# Fitting a minibinder's sheet to the RsbT antagonist RsbS

The target is the RsbT antagonist protein RsbS from Thermomonosporaceae: MDRVPVLELDGVLLASIQTELTDATVVALQEDLLDRAAATGADGVVIDVSAVEVIDSYLARVLTEITLAVRMLAARTVVAGMRPAVAVTLVEMGLDLPGVETARSPAHALEMLARR

The starting design is a 70-residue minibinder: MFAYQDGDYEVIFKRPSSSGDDDPRDYALVIFDADSDGVVELERFTAENMDEAKAYAEEKLREFIERIER

A model of the two together, with the target as the first chain:
């Protein structure tokens, strides 16, 4: 089973999403993020979607569920590297990620989270 | 789809493909960094017609740029 690696950098958790996620990989990622956020007291979580060029309804729902679950434990959640076409699709599905910040890249997401 | 760029950023907007009621039109608006194509803002909005949607999108981009440049 391929797992999405979760990295910790300066009190922030980072996970990079690939377009080929299985149900098992999604469950494992969500569990890893929640466990790591609870154990480390992370100030924020960056979800890097720069590798996602096309999104379907399944991946859109997965992203929404993960971000909502992570927000319960982390102070801030940032989705980074989202392509314009992916963003349009999310808005069209009504999945505008309320309470979740967006950043043009993972590097900028880390900068945003470093600002209180 | 309409696109407008101001400086380092570009805004696009689009009507959802399933839209077609008599109600005000829904649009998806996205602002992104023109160099990286990384999205910095996304929004759902309504407008009566394309001209109003264009004006709204241009204003949102201006407001975004003013906010980050101060």
């Amino acid at each position: 089973m391929d797992r999405v690696p979760v990295l910790e950098l300066d009190g922030v958790l980072l996970a990079s999403i690939q377009t080929e996620l299985t149900d098992a990989t999604v469950v494992a990622l969500q569990e890893d993020l929640l466990d790591r956020a609870a154990a480390t007291g992370a100030d924020g979580v960056v979800i890097d979607v720069s590798a996602v060029e096309v999104i379907d309804s399944y991946l859109a729902r997965v992203l929404t569920e993960i971000t909502l679950a992570v927000r319960m434990l982390a102070a801030r959640t940032v989705v980074a590297g989202m392509r314009p076409a992916v963003a349009v699709t999310l808005v069209e599905m009504g999945l505008d990620l309320p309470g979740v910040e967006t950043a043009r890249s993972p590097a900028h997401a880390l900068e945003m989270l470093a600002r209180r | 789809m309409f696109a407008y760029q101001d400086g380092d950023y570009e805004v696009i907007f689009k009507r959802p493909s399933s839209s077609g009621d008599d109600d005000p039109r829904d649009y998806a608006l996205v602002i992104f960094d023109a160099d990286s194509d990384g999205v910095v803002e996304l929004e759902r909005f309504t407008a009566e017609n394309m001209d109003e949607a264009k004006a709204y999108a241009e204003e949102k981009l201006r407001e975004f740029i003013e906010r980050i440049e101060r």

The site centres on a target helix bearing P84, A87, V88, V91 and E92, flanked by M82 and R83 in a loop and by T102 and R104 alongside. The binder lays its β-sheet against this surface. All structures and effects on binding here are computed, not measured, and may be mistaken.

## The loop near target E92

The P16->I + R70->Q variant is predicted to bind better. Binder I16 packs against target E92 as the proline did, while position 70 makes no steady contact either way, and binder Y9 loses its hydrogen bond to target R104. The contacts do not explain the gain. Both substitutions enter the working design.

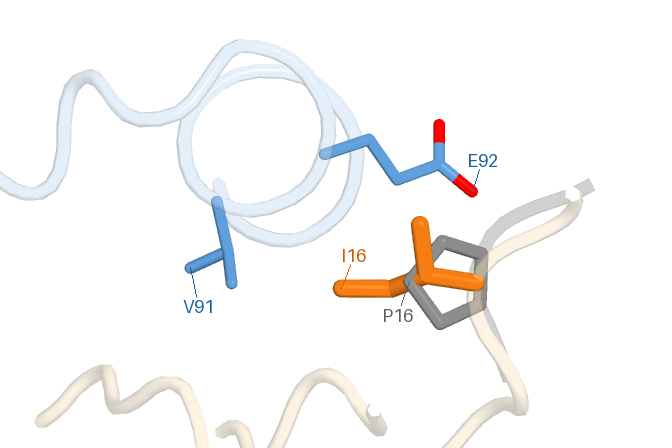
P16->I beside target V91 and E92, with the old side chain gray, the new one orange and target residues blue. Here and below, any dashes link polar atoms that lie close in one sampled model; some don't hold up in repeat predictions, and the text doesn't count them.

## Strands 3 and 4 and their connecting loop

Once F32->P + E41->K is introduced, the modelled interaction weakens. Binder F32 rests on target P84, which proline hardly reaches, and position 41 only grazes target T102 with either charge. Binder V39 also loses target R83, though M1 picks up target V88. Proline lacks both the aromatic ring and a backbone NH, so it probably suits this strand poorly.

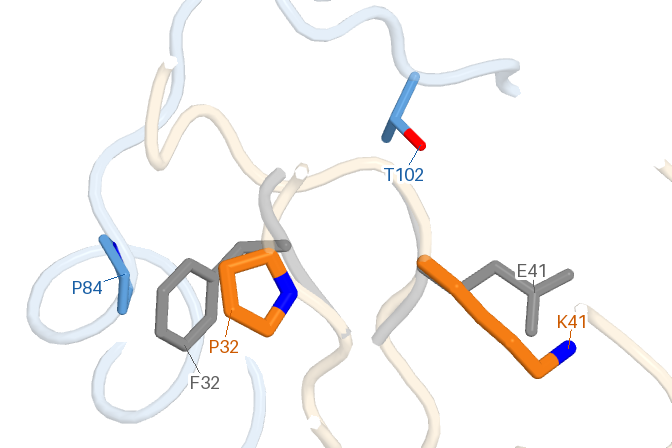
F32->P + E41->K with target P84 and T102.

D33->L + D37->E + V39->F is thought to leave the binder far less able to bind, and no reliable pose emerges. In the working design, binder D33 lies against target R104 and D37 against P84. Binder V39 nestles among target M82, R83, P84 and A87, with a main-chain hydrogen bond to M82. Phenylalanine may be too large there.

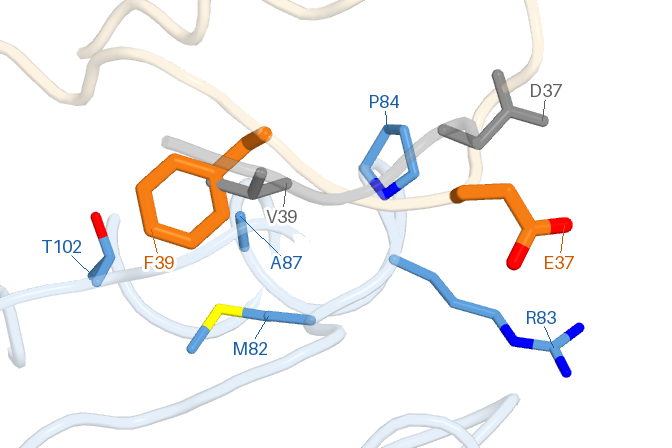
V39->F and D37->E near target M82, R83, P84 and A87.

For D33->K + V39->E, the prediction is again much weaker binding, with no convincing placement. Lysine would bring a positive charge up to target R104, and glutamate a carboxylate into the largely nonpolar niche of binder V39. Either could be costly.

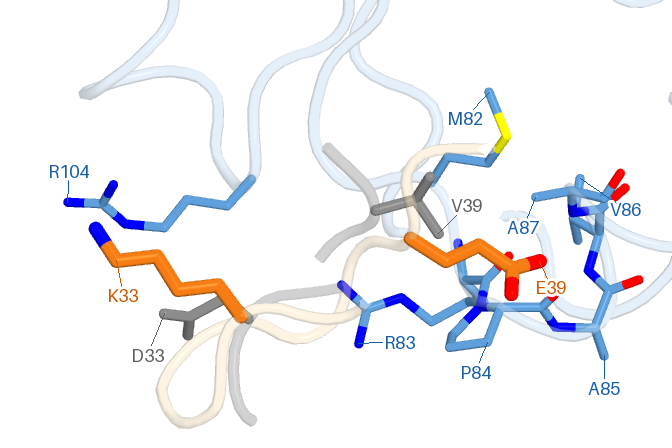
V39->E + D33->K laid onto the earlier pose, near target M82, P84, A87 and R104.

With V39->I + E41->V, predicted binding falls sharply and the pose becomes uncertain. Binder E41 only brushes target T102, so suspicion rests on position 39, where even one extra carbon may crowd target M82 and P84. An effect of V41 on the strand remains possible.

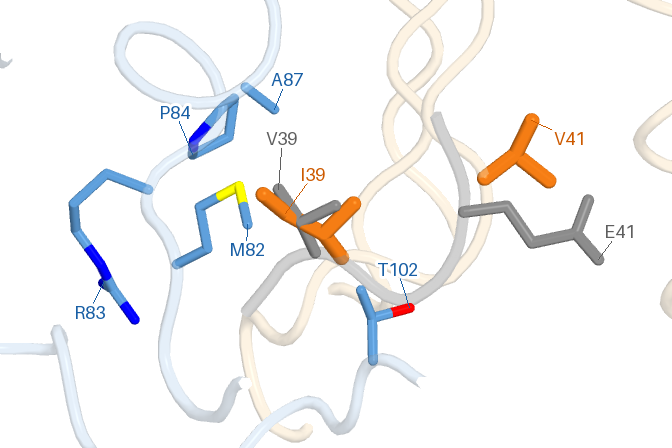
V39->I + E41->V laid onto the earlier pose, near target M82, P84, A87 and T102.

The F13->V + L42->F + F64->Y variant is expected to bind more strongly. Binder L42, on strand 4, touches only target A87 and V91. Phenylalanine keeps both and adds M82, L90, D96, L97 and T102, apparently filling a mostly hydrophobic pocket beside the helix. Positions 13 and 64 have no steady target contact, so F42 is the likeliest cause, though it is not tested alone. All three are carried forward.

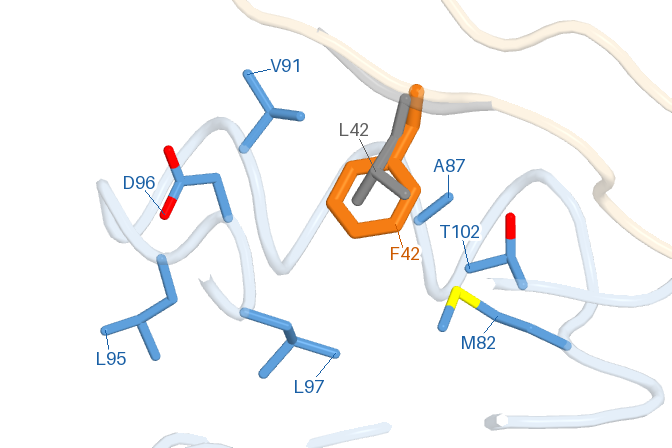
L42->F among target M82, A87, V91, L95, D96, L97 and T102.

## The rim around target R83 and V91

With Q5->R + D37->N + E41->Q, the computed interaction is essentially unaltered, and the working design stays. Binder position 5 is off the interface, 37 now only skims target M82, R83 and P84, and 41 skims T102. Neither acidic charge appears essential.

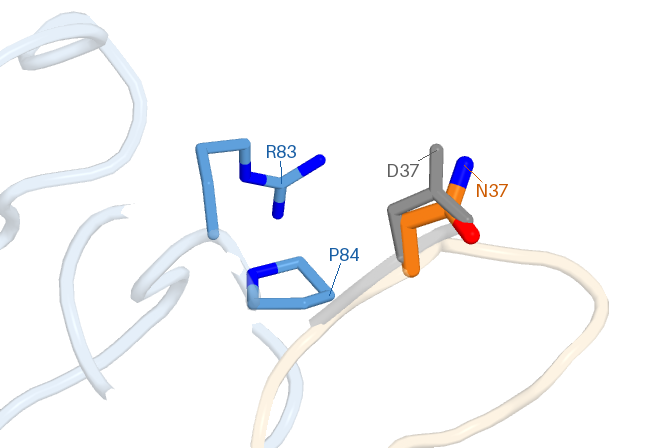
D37->N beside target R83 and P84.

S36->T + E59->R is thought to leave the binder about as able to bind, and is not adopted. Binder position 36 keeps its backbone hydrogen bond to target R83, and position 59, on the binder's helix, makes no steady contact with either charge.

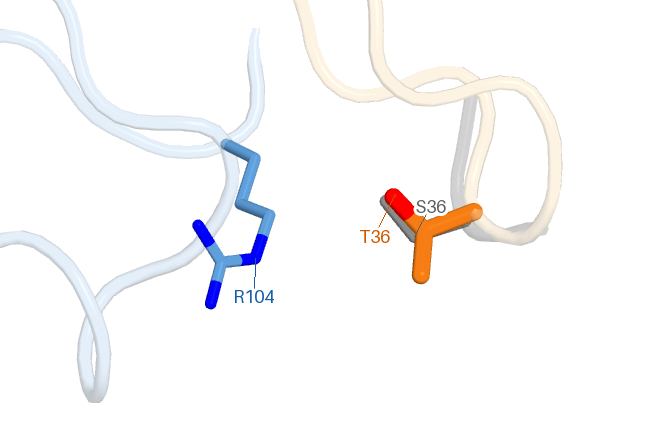
S36->T near target R104.

The prediction for I16->P + D37->G + R44->K is reduced binding. Binder R44 packs on target V91 and hydrogen-bonds to its backbone, whereas the shorter lysine keeps only the packing. The restored proline scarcely meets target E92, binder V30 loses target V88, and position 37 stays marginal. Several small losses plausibly add up along the target helix.

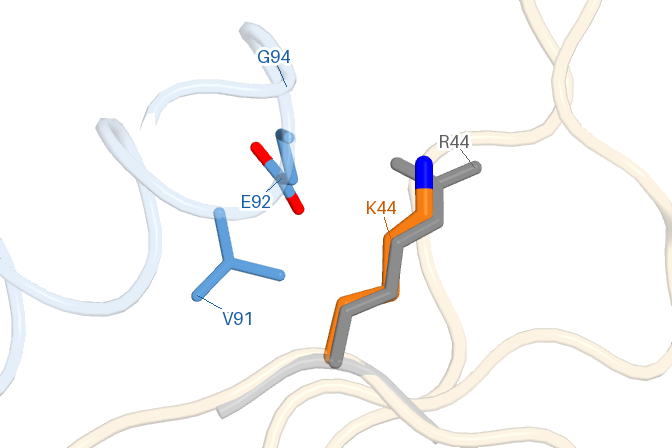
R44->K beside target V91, E92 and G94.

Once S36->T + E41->Q is introduced, modelled binding stays about level, so the working design is unchanged. This time binder T36 lacks the hydrogen bond to target R83 and just grazes R104, while Q41 remains peripheral at T102. That hydrogen bond seems dispensable.

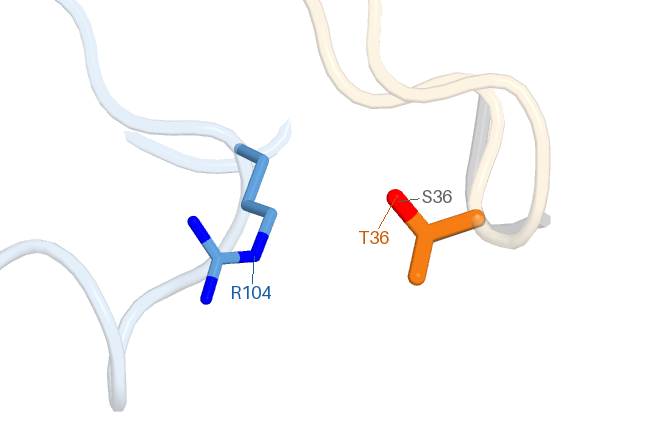
S36->T with target R104.

## The centre of the sheet

The F32->M + V39->L + F42->N variant is expected to bind far less well, and finds no dependable pose. It removes the binder's ring from target P84, enlarges the valine beside M82, and replaces the pocket-filling phenylalanine with a small polar amide. These could all disturb the nonpolar core, and their shares cannot be separated.

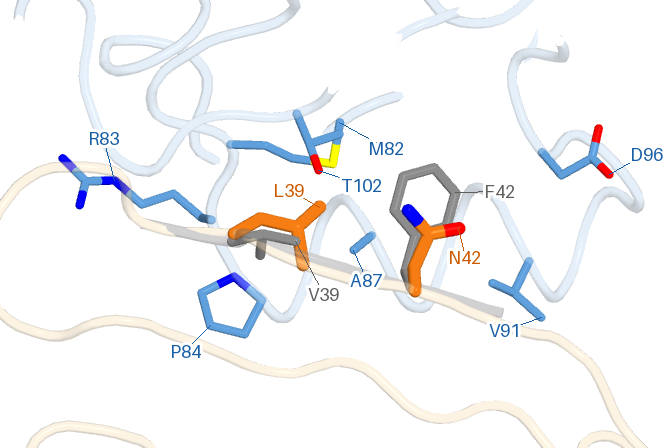
F42->N and V39->L laid onto the earlier pose, near target M82, P84, A87, V91 and T102.

For I16->E + A28->N + V40->N, the prediction is a large loss of binding, with no settled placement. Glutamate would face target E92, a like charge, and asparagine would replace the binder methyl group on target V91. Binder V40 packs on target R104 and makes a backbone hydrogen bond to T102. Asparagine, a poorer strand former, may hold that backbone less well.

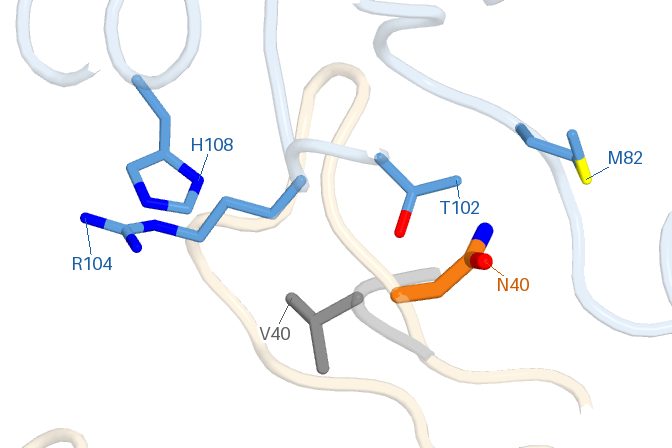
V40->N laid onto the earlier pose, near target M82, T102, R104 and H108.

With Y9->F + F32->S + R44->I, the computed interaction weakens. Binder F9 packs on target R104, which the tyrosine only brushed. However, S32 nearly loses target P84, and I44 touches V91 but has no side-chain donor for its backbone. Both losses echo earlier variants, supporting a ring at 32 and arginine at 44.

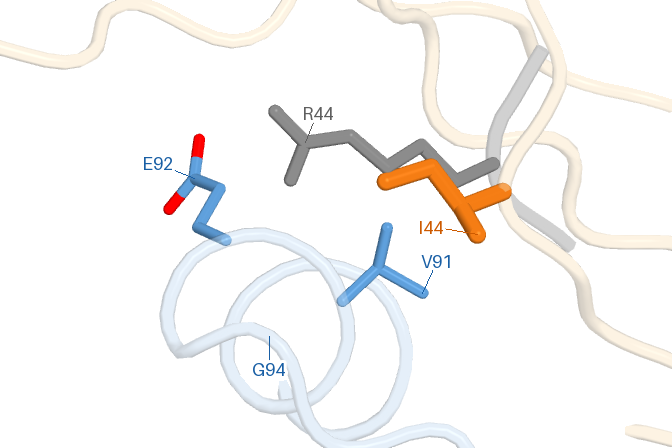
R44->I beside target V91, E92 and G94.

G38->Y + F42->I is thought to leave the binder much less able to bind. Binder Y38 gains packing on target S50, G81, R83 and R104, plus a hydrogen bond to R83. Binder I12, K14 and R44 also gain packing, while D33 loses target R104. But I42 retains only target M82, V91 and D96. New contacts at the rim apparently cannot repay an underfilled pocket, though losing glycine may also strain the loop.

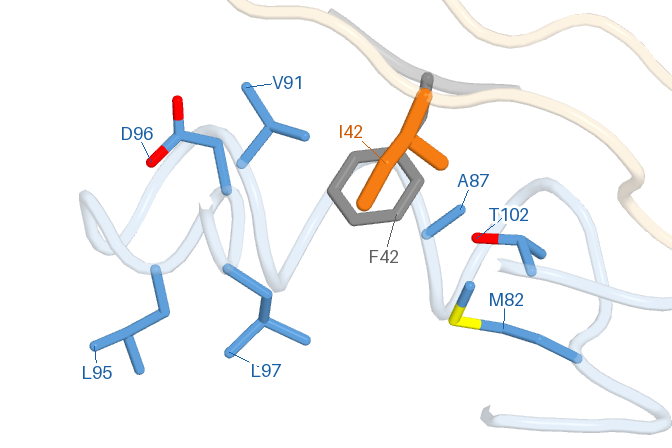
F42->I among target M82, A87, V91, L95, D96, L97 and T102.

## Side chains along the target helix and R104

The prediction for I12->L + Y27->F is little change, and the pair is not kept. Binder position 12 goes from grazing target P84 and V88 to grazing V88 alone, and 27 stays at the edge of V91. These are conservative swaps at light contacts.

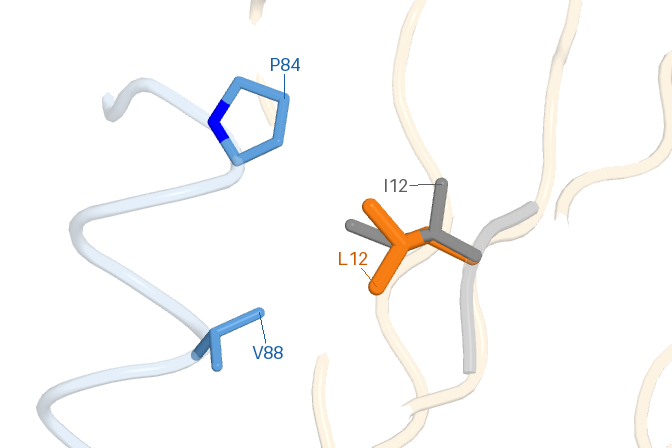
I12->L beside target P84 and V88.

Once I12->K + K14->R + R44->E is introduced, predicted binding drops steeply and the pose is no longer trustworthy. Lysine puts a charge near target P84 and V88, and arginine may reshape binder K14's salt bridge to target E92. Glutamate at 44 cannot donate arginine's hydrogen bond to V91 and could be repelled by E92.

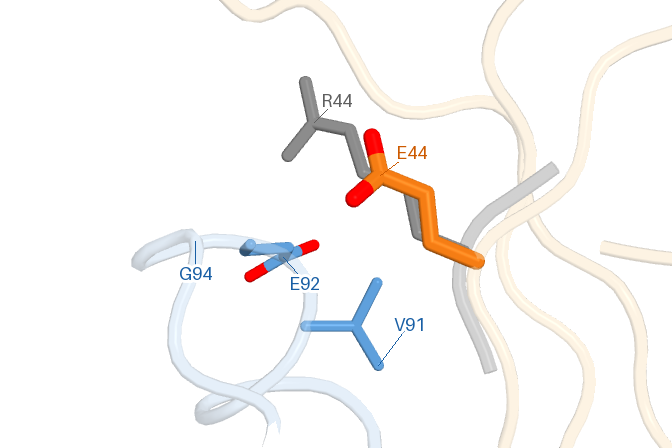
R44->E near target V91, E92 and G94.

The A28->F + S36->H + V40->L variant is expected to bind far more weakly. Binder L40 preserves valine's contacts with target T102 and R104, and H36 trades the R83 hydrogen bond for packing on R104. Binder F28 reaches target V88 as well as V91, but I16 loses E92, V30 loses V88 and F42 loses L90. The bulky ring may wedge the sheet away from the helix.

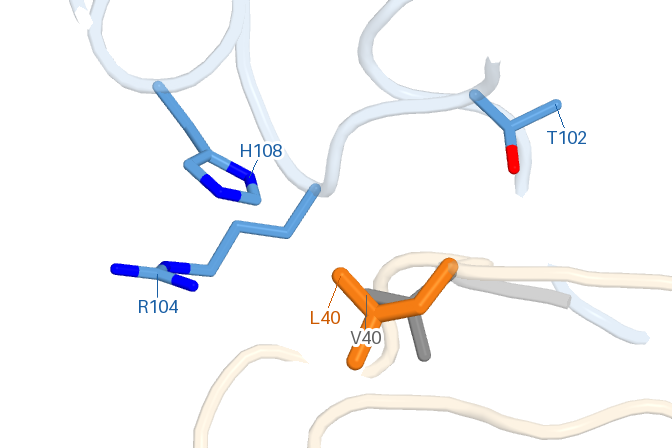
V40->L near target T102, R104 and H108.

## What the target asks of a binder

The best design carries F13->V + P16->I + L42->F + F64->Y + R70->Q, and is predicted to bind far better than the start, with a confidently modelled interface: MFAYQDGDYEVIVKRISSSGDDDPRDYALVIFDADSDGVVEFERFTAENMDEAKAYAEEKLREYIERIEQ

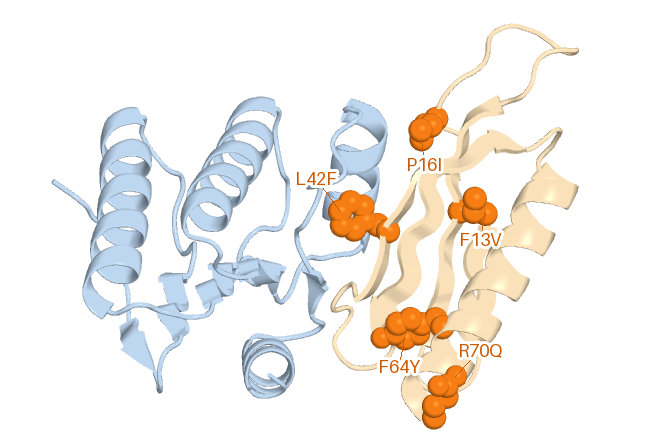
The whole final complex, with the target pale blue, the binder pale orange and side chains that differ from the start as orange spheres.

The predictions favor a close-fitting nonpolar sheet face. Binder F42 supplies a large ring for the pocket between target M82, V91 and L97. Around it, A28 stays small against target V91, V30 covers P84, A87 and V88, and F32 rests on P84. Binder V39 and V40 anchor the backbone to target M82 and T102. At the edges, binder K14 pairs with target E92, I16 packs on it, R44 bonds to the V91 backbone, and D33 lies against R104.

Binder positions 36, 37 and 41 tolerate mild polar swaps. The predictions argue against replacing V39, enlarging A28, shrinking F32 or F42, and placing acids near target E92, though each of these lessons comes from combined substitutions.